# Building an antibody Fv against a helical, lysine-rich face of a polymerase beta domain protein

The surface covered here is mostly helical, with a strand and some loops at its edge. Greasy side chains sit among many lysines, so a binder meets both oily patches and positive charge. The target is a DNA polymerase beta domain protein region from Thermoprotei, and the binder is an antibody Fv. The structures and the binding outcomes below all come from computer models; nothing was measured.

H: marks the heavy chain, L: the light chain, and unprefixed residues belong to the target. Numbers run sequentially along each chain, not in an antibody scheme.

Target sequence: MVDSRLKLLREWKKVVQVFASIVKMLYPESEVYLFGGAAEKRLTVLSDIDVMVVLRERVTPEKRVEVIARIWETLEKAGIPPYYPLEIHVVDPKTLEEYKRRGAKLIKLA

Starting design: VH: EVQLQESGTELVKPGASVKISCKASGYTSDLSINHWVKQRPEQGLEWIGYINPYYGTIKYNEKFKVKATLTADQSSSTAYMQLNSLTSEDSAVYFCKRETVSFNFVEYWGQGTTLTVSS VL: DIELTQSPSSLSASLGGKVTITCKASQDDRIVIGWYQHKPGKGPRLLIHYTDELQPGIPSRFRGSGSGRDYSFSISNLEGGDIATYYCLQLELPMTFGGGTKLEIK

The two are predicted to dock like this:
Amino acid sequence: MVDSRLKLLREWKKVVQVFASIVKMLYPESEVYLFGGAAEKRLTVLSDIDVMVVLRERVTPEKRVEVIARIWETLEKAGIPPYYPLEIHVVDPKTLEEYKRRGAKLIKLA
Amino acid sequence: EVQLQESGTELVKPGASVKISCKASGYTSDLSINHWVKQRPEQGLEWIGYINPYYGTIKYNEKFKVKATLTADQSSSTAYMQLNSLTSEDSAVYFCKRETVSFNFVEYWGQGTTLTVSS
Amino acid sequence: DIELTQSPSSLSASLGGKVTITCKASQDDRIVIGWYQHKPGKGPRLLIHYTDELQPGIPSRFRGSGSGRDYSFSISNLEGGDIATYYCLQLELPMTFGGGTKLEIK
């Protein structure tokens, strides 16, 4: 049981690849990035994996909730459990540029 | 479990169009993606594009954006590729590939469709 | 576009031997590499996915490794059935294949 959770965390690169594929399928004009601890190679077993979805439209709080819910529904179809420590950030291009300007390490996934 | 059956060998004249099919037998899902790949002896393998018919997602390699049109019929589990304005450069073997986006990755390939464009 | 430089373009080896094929990516993106076996008259066969994950039914004498820009693939205990052309593939759009490696066994 503990080993199953640790296996999922060890295979996080595979999970982020599935994530990126799903996001591009649902939102073809989006950009997908890895950032935070995973992008900076500082993950621990207790870390969340930070991923960013950049939409071409303005992202209201209502839109963000809708997009995250749709992505998780589809991730579950792909075999990713809903308790997986993937933290999804849905942003617009303006917010992406703010991250870049602050020097955040972003690895483009798709 | 899934088998992909492509349409048979085609012999066509320059300037014509052809539509190649790829029918899947067995289970498909909303997350299935149908790819097309071109093979010529000196060029190796080239990715043409893919389609997911459930979400309506289509992506093309820019090199093939004008040459190829991808469609699919989800009810018959069949993907199609139409090639237009055929020239001798289009003579090749064309493979379809189906993958399903999943943590446990699985993919299947068709047998290939040989297209010969001759005057 | 990400280009894959696959080496060597051809090689010859003895039964029971070992060969290694490399792919070098043009960019240091976090790419995923697949390794394919292709025989004339058949569709390509995926051997290794996610750089190092062996596909079901593929013998463990096939192995993949790598990160960053540098990826390698090896076949141990070579058998006559391994005569084929081998390709690496990266999955960022547009997907691109390496130039291929034609393996002959003497």

In the starting model, H:Val101 and H:Phe103 filled greasy ground around Ile22, Met25, Val15 and Ile80. H:Tyr55 and H:Thr57 covered Met25, H:Asp30 paired with Lys77, and L:Tyr50 and L:Glu53 met Lys14. Each step below was built on the best design so far.

## 1. H:Y55H + H:F103G

H:Tyr55, in CDR-H2, lay against Met25 and Leu26. H:Phe103, in CDR-H3, packed on Leu8, Glu11, Lys14, Val15 and Ile80, while its backbone hydrogen-bonded with that of Ala78. The pair ranked far worse, and the start was kept. The model gave no reliable placement, so the new contacts are unknown. Glycine has no side chain to replace phenylalanine's packing, which probably contributed.

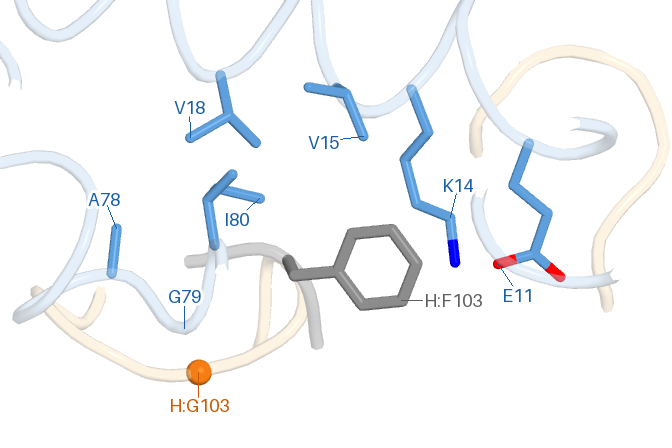
H:F103G laid onto the earlier design's pose, near Glu11, Val15 and Ile80, with the old side chain gray, the new one orange and target residues blue. Each close-up shows one of several predicted models, with close polar atoms joined by dashes; the discussion ignores those that don't recur across predictions.

## 2. H:N52S + H:Y55Q + H:F103L

H:Asn52, in CDR-H2, touched Met25; H:Tyr55 and H:Phe103 were as described in step 1. This triple swap ranked worse and was dropped. H:Ser52 and H:Gln55 kept their neighbours, and H:Leu103 kept the backbone pairing with Ala78 but packed only on Lys14 and Val15. H:Leu31 reached Thr74, while the H:Asp30 salt bridge with Lys77 disappeared. Losing that charge pair may have hurt, though three swaps can't be separated.

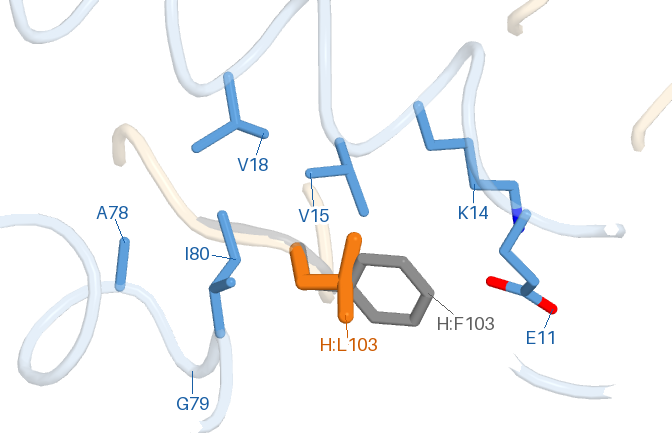
H:F103L beside Lys14, Val15, Ala78 and Ile80.

## 3. H:L31Y + H:F103W + L:R30L

H:Leu31, in CDR-H1, packed on Lys77 and Ala78, and H:Phe103 held its greasy site. L:Arg30, in CDR-L1, packed on Ile107 with its positive charge close to that of Lys105. The combination came out far worse, so nothing was carried forward. There was no dependable pose to read. Removing a like charge should not hurt by itself; the added bulk at the two heavy-chain positions is a likelier problem.

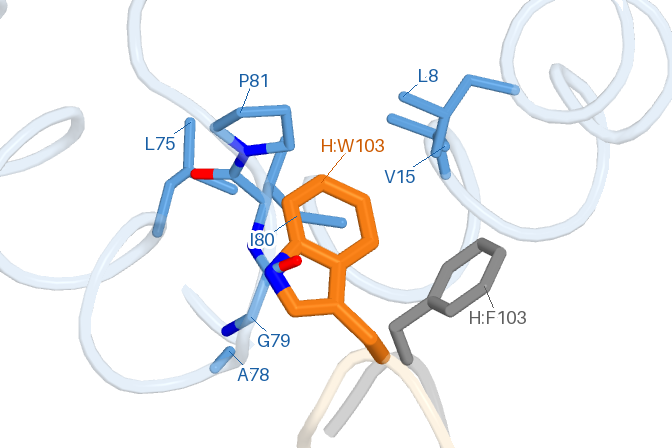
H:F103W laid onto the earlier design's pose, near Val15, Ala78, Ile80 and Pro81.

## 4. H:V101F + L:Y50L

H:Val101, in CDR-H3, nestled against Ser21, Ile22 and Met25. L:Tyr50, in CDR-L2, packed on Lys14 and Gln17. With both changed, the design ranked far worse, and the best design so far stood. The model could not place the complex with confidence. Phenylalanine is much larger than valine and may not have fitted, but the loss of the light-chain tyrosine could matter as much.

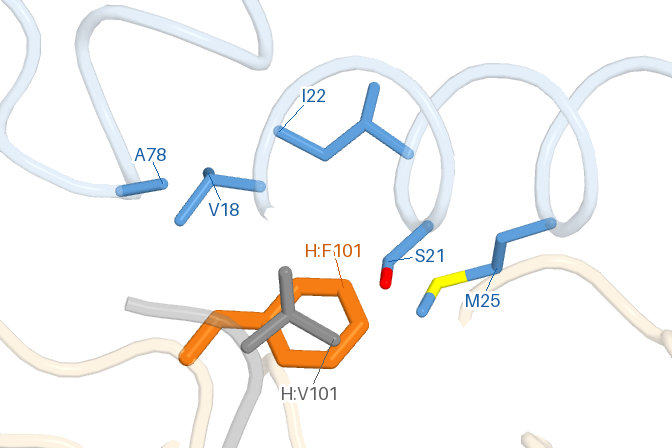
H:V101F laid onto the earlier design's pose, near Ser21, Ile22 and Met25.

## 5. H:I33W + H:Y55K

H:Ile33, in CDR-H1, rested on Met25, and H:Tyr55 covered Met25 and Leu26. These two swaps ranked far worse and were discarded, again without a trustworthy pose. One plausible reason is charge: lysine at H:55 adds a positive group to a surface already crowded with them. The much larger tryptophan at H:33 is an equally open suspect.

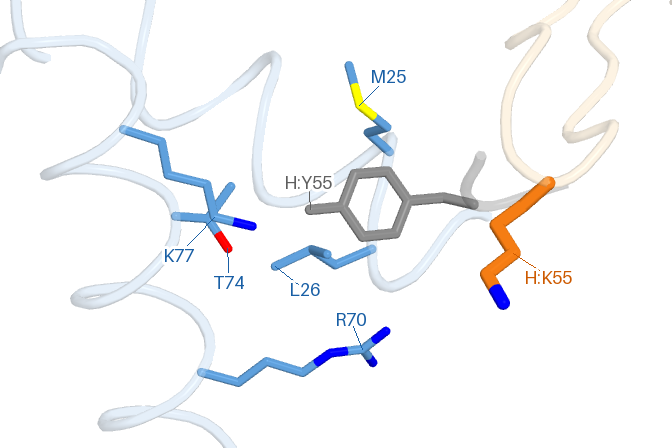
H:Y55K laid onto the earlier design's pose, near Met25, Leu26, Arg70 and Lys77.

## 6. H:L31I + H:V101S + H:S102V

H:Leu31 packed on Lys77 and Ala78, and H:Val101 on Ser21, Ile22 and Met25. Next to it, the side chain of H:Ser102 hydrogen-bonded to the backbone of Ala78. Far worse was the verdict, and the start remained the best. No contacts could be read with confidence. Serine at H:101 gives up greasy surface and valine at H:102 cannot make a side-chain hydrogen bond, so the two together probably put the wrong polarity in each place.

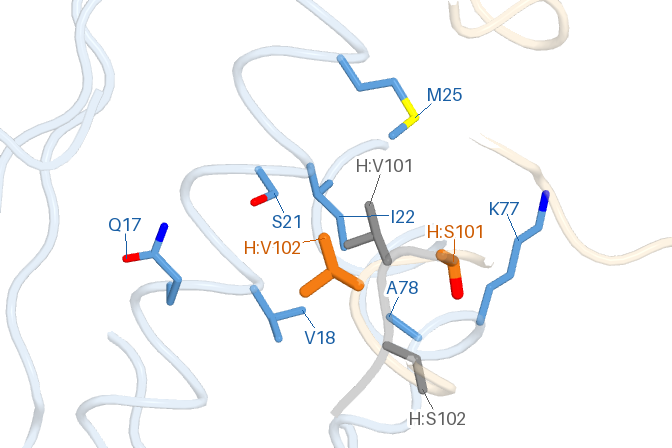
H:V101S and H:S102V laid onto the earlier design's pose, near Ser21, Ile22, Met25 and Ala78.

## 7. H:T57N + L:E92D

H:Thr57, in CDR-H2, packed on Met25 and hydrogen-bonded to its backbone. L:Glu92, in CDR-L3, had no steady contact with the target. This design ranked better, so both swaps were carried forward. H:Asn57 made the same contacts as the threonine, L:Asp92 still touched nothing steadily, and L:Arg30 let go of Ile107. The contacts don't explain the gain.

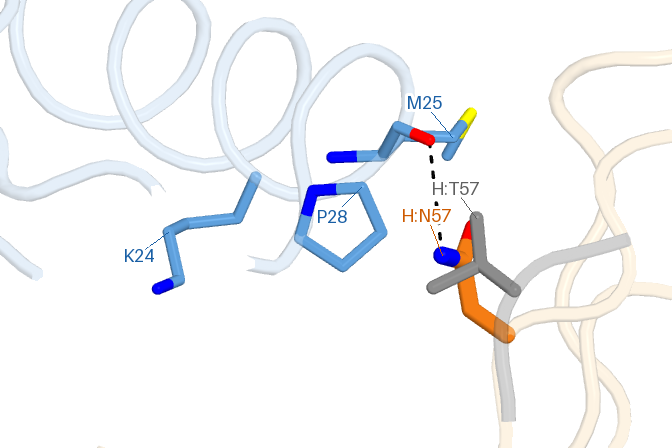
H:T57N beside Lys24, Met25 and Pro28.

## 8. H:N57Y + L:Y50L

H:Asn57, newly in place, packed on Met25 and bonded to its backbone; L:Tyr50 now packed on Lys14 alone. The outcome was far worse, and both swaps were rejected. H:Tyr57 moved to Pro28 and lost both Met25 contacts, while L:Leu50 still packed on Lys14. The larger tyrosine probably couldn't occupy asparagine's place, though the light-chain swap may share the blame.

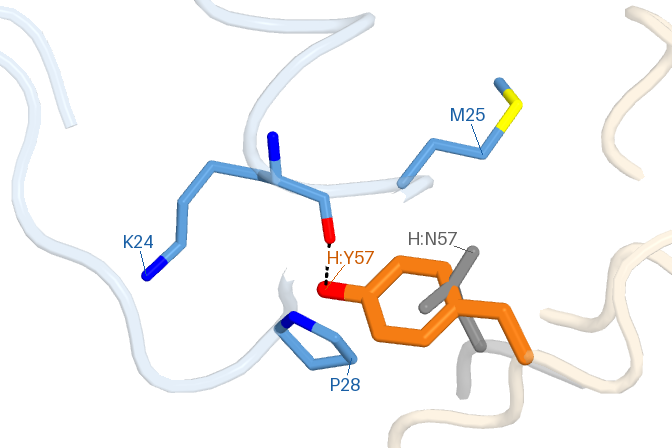
H:N57Y beside Lys24, Met25 and Pro28.

## 9. H:V101I + L:V32F + L:I33L

H:Val101 packed on Ser21, Ile22 and Met25. In CDR-L1, L:Val32 only grazed Gln17 and L:Ile33 had no steady contact. The trio ranked worse and was left out. H:Ile101 kept the same three neighbours, L:Phe32 packed on Lys13, and L:Leu33 remained out of contact. Nothing in those contacts accounts for the drop.

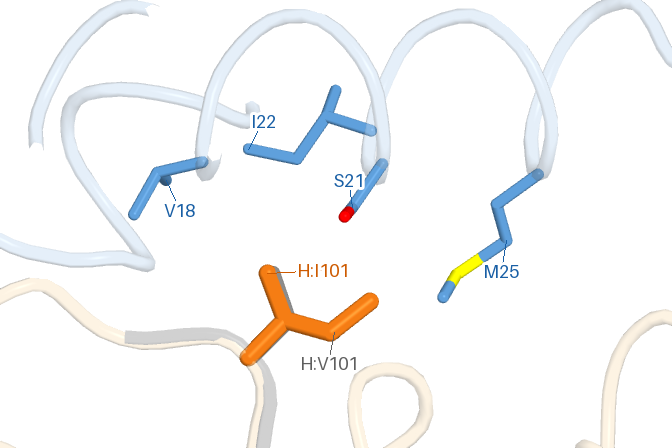
H:V101I beside Val18, Ser21, Ile22 and Met25.

## 10. H:V101I + L:V32F + L:P94T

The first two swaps were those of step 9, starting from the same contacts; L:Pro94, in CDR-L3, had no steady contact. This version ranked better, and all three swaps were carried forward. H:Ile101 added Val18 to its neighbours, and L:Phe32 packed on Val16, Gln17 and Leu109. L:Asp29 formed a salt bridge with Lys105 and packed on Ile107, and L:Ile31 reached Lys13, although H:Ser102 lost its hydrogen bond. Wider greasy contact and a matched charge are the likely benefits, but no single swap can claim them.

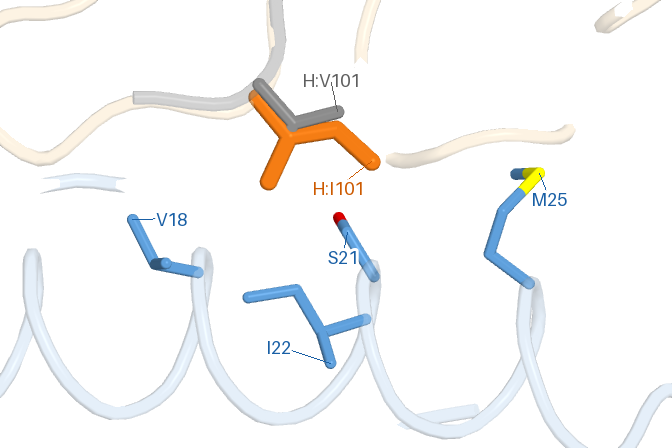
H:V101I beside Val18, Ser21, Ile22 and Met25.

## 11. H:I33V + H:F105Y

H:Ile33 now just brushed Met25, and H:Phe105, in CDR-H3, had no steady contact. The pair ranked worse and was not kept. H:Val33 packed on Met25 and H:Tyr105 stayed clear of the target. New hydrogen bonds ran from H:Tyr50 to the backbone of Lys24 and from L:Arg30 to that of Lys108, and L:Leu93 touched Lys24. H:Asn57 lost its bond to the Met25 backbone, a possible cost.

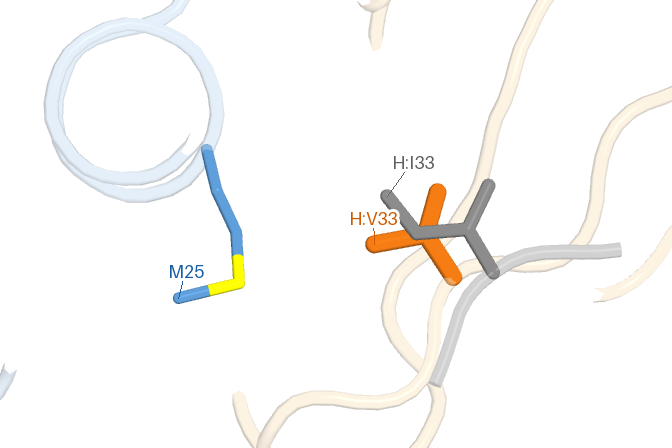
H:I33V beside Met25.

## 12. H:I33V + L:I33L

Here H:Ile33 brushed Met25 as before, and L:Ile33 had no steady contact. The result was about level with the best design so far, which was retained. Neither new residue held a steady contact, while L:Arg30 bonded to the backbone of Lys108 and L:Phe32 reached Ala20. Both swaps exchange one greasy side chain for another at spots with little contact, which suits a neutral result.

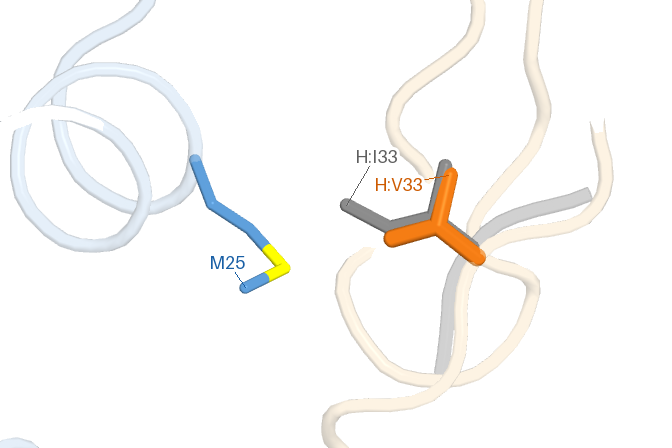
H:I33V beside Met25.

## 13. L:F32L + L:L93I

L:Phe32 packed on Val16, Gln17 and Leu109; L:Leu93, in CDR-L3, packed on Ser21. Changing both ranked worse, and neither was adopted. L:Leu32 shifted to Lys13 and Gln17, whereas L:Ile93 gained Lys24 and Met25. H:Tyr50 bonded to the Lys24 backbone, but the L:His49 hydrogen bond to Gln17 was lost. Leucine's smaller, non-aromatic side chain may cover the Val16 and Leu109 patch less well.

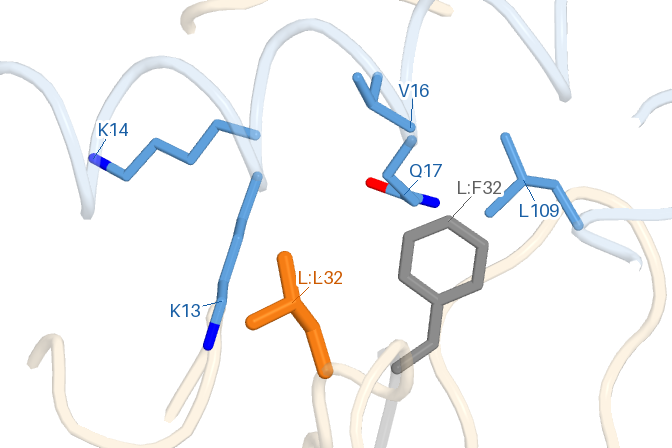
L:F32L beside Lys13, Val16, Gln17 and Leu109.

## 14. L:F32Y + L:Y50W

L:Phe32 covered Val16, Gln17 and Leu109. L:Tyr50 packed on Lys13, Lys14 and Gln17, with a hydrogen bond to Gln17. The double swap ranked worse and went no further. L:Tyr32 turned to Lys13 and Lys14, bonding to the latter's backbone, and L:Trp50 kept Lys14 and Gln17 without the hydrogen bond. H:Asn57 gained Pro28 and H:Phe103 gained Leu8, but H:Ile101 lost Val18, L:Asp29 lost Lys105, and L:His49 lost its bond to Gln17. Tyrosine's added polarity may suit the greasy patch poorly.

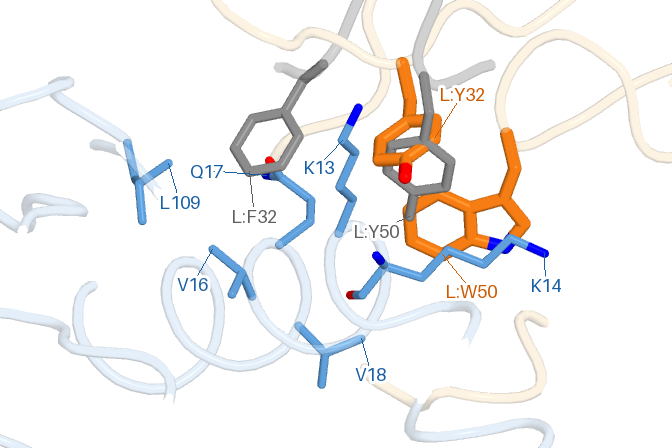
L:F32Y and L:Y50W beside Lys14, Val16, Gln17 and Leu109.

## 15. H:S102N + L:Y50W + L:L93T

H:Ser102 was only grazing Val18 and Ala78, L:Tyr50 held Lys13, Lys14 and Gln17, and L:Leu93 packed on Ser21. Together these swaps ranked worse, so the best design so far was unchanged. H:Asn102 packed on Ala78 and bonded to its backbone, and L:Thr93 kept Ser21, but L:Trp50 retained only Lys14. L:Asp29 lost Lys105 and Ile107, and L:Ile31 lost Lys13. The lost salt bridge probably outweighed the new bond.

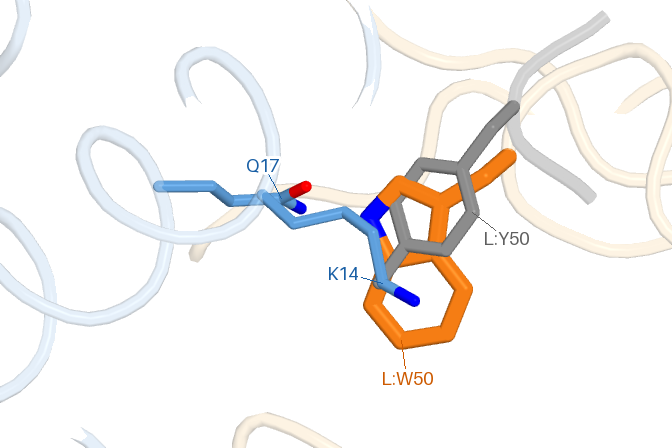
L:Y50W near Lys14 and Gln17, with the old binder laid onto the new pose.

## 16. H:L31D + L:F32N + L:Y50L

H:Leu31 packed on Lys77 and Ala78; L:Phe32 and L:Tyr50 had the contacts given in step 14. The model ranked this trio far worse, and it was set aside. H:Asp31 did form a salt bridge with Lys77, and L:Leu93 gained Lys24. However, L:Asn32 kept only Gln17, L:Leu50 lost Gln17, and L:Asp29, L:Ile31 and L:His49 lost their contacts with Lys105, Lys13 and Gln17. Replacing phenylalanine with small, polar asparagine probably cost greasy cover that one new charge pair didn't repay.

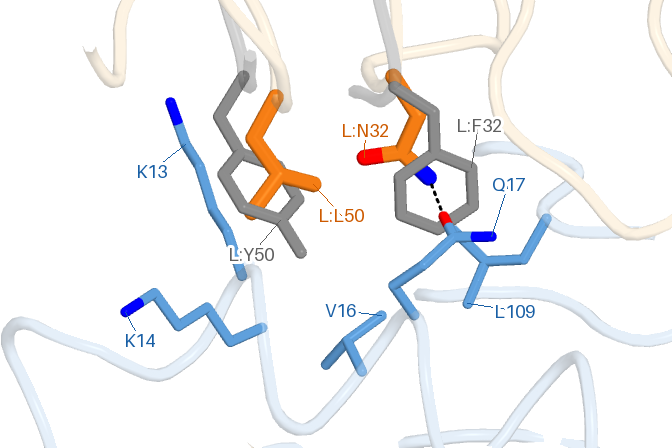
L:F32N and L:Y50L beside Lys13, Lys14, Val16, Gln17 and Leu109.

## 17. H:N57S + H:F103N

H:Asn57 packed on Met25 and bonded to its backbone. H:Phe103 packed on Glu11, Lys14, Val15 and Ile80, with backbone pairing to Ala78. The swaps left the ranking about the same, and they were not adopted. H:Ser57 still packed on Met25 but lost the hydrogen bond; H:Asn103 kept Ile80 and the backbone pairing. H:Tyr55 gained a hydrogen bond to Lys77, which may have offset some of the lost packing.

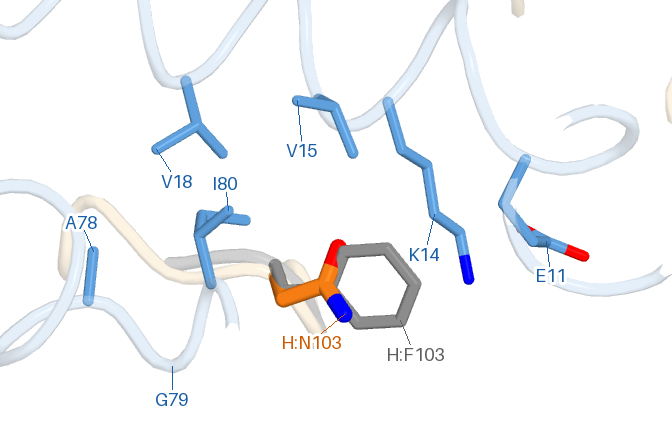
H:F103N beside Glu11, Val15, Ala78 and Ile80.

## The best design

The overall best was the design from step 10: the start plus H:T57N, H:V101I, L:V32F, L:E92D and L:P94T. It was predicted to rank far better than the start.

Final design: VH: EVQLQESGTELVKPGASVKISCKASGYTSDLSINHWVKQRPEQGLEWIGYINPYYGNIKYNEKFKVKATLTADQSSSTAYMQLNSLTSEDSAVYFCKRETISFNFVEYWGQGTTLTVSS VL: DIELTQSPSSLSASLGGKVTITCKASQDDRIFIGWYQHKPGKGPRLLIHYTDELQPGIPSRFRGSGSGRDYSFSISNLEGGDIATYYCLQLDLTMTFGGGTKLEIK

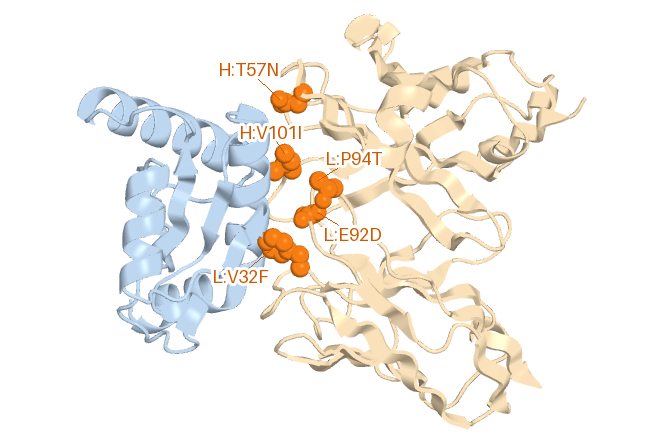
The whole final complex, target pale blue and binder pale orange, with side chains that differ from the start shown as orange spheres.

## What this target wants from a binder

The predictions favor a mid-sized greasy side chain at H:101, facing Ser21, Ile22 and Met25. Isoleucine was in the best design, though also in a losing one; serine and phenylalanine appeared only in far worse designs. At L:32 they favor phenylalanine over Val16, Gln17 and Leu109, since leucine, tyrosine and asparagine all came with losses.

Keep tyrosine at L:50, by Lys14 and Gln17: every design with leucine or tryptophan there ranked lower, always alongside other swaps. The same caution applies to H:Tyr55 over Met25 and Leu26, and to H:Leu31 by Lys77 and Ala78. At H:57, a small polar residue suits Met25; asparagine and serine were tolerated, while tyrosine came with a large loss.

H:103 is less clear. Phenylalanine fills the site around Val15 and Ile80, yet asparagine held level in step 17, perhaps because the backbone pairing with Ala78 survived. Glycine, leucine and tryptophan arrived in losing combinations.

Acidic residues suit the lysines, as H:Asp30 with Lys77 and L:Asp29 with Lys105 show in the best model. Avoid adding positive charge here, oversized side chains in the H:101 and H:57 sites, and a new salt bridge bought with lost greasy contact. Most swaps were tested in company, so these are leanings to test one at a time.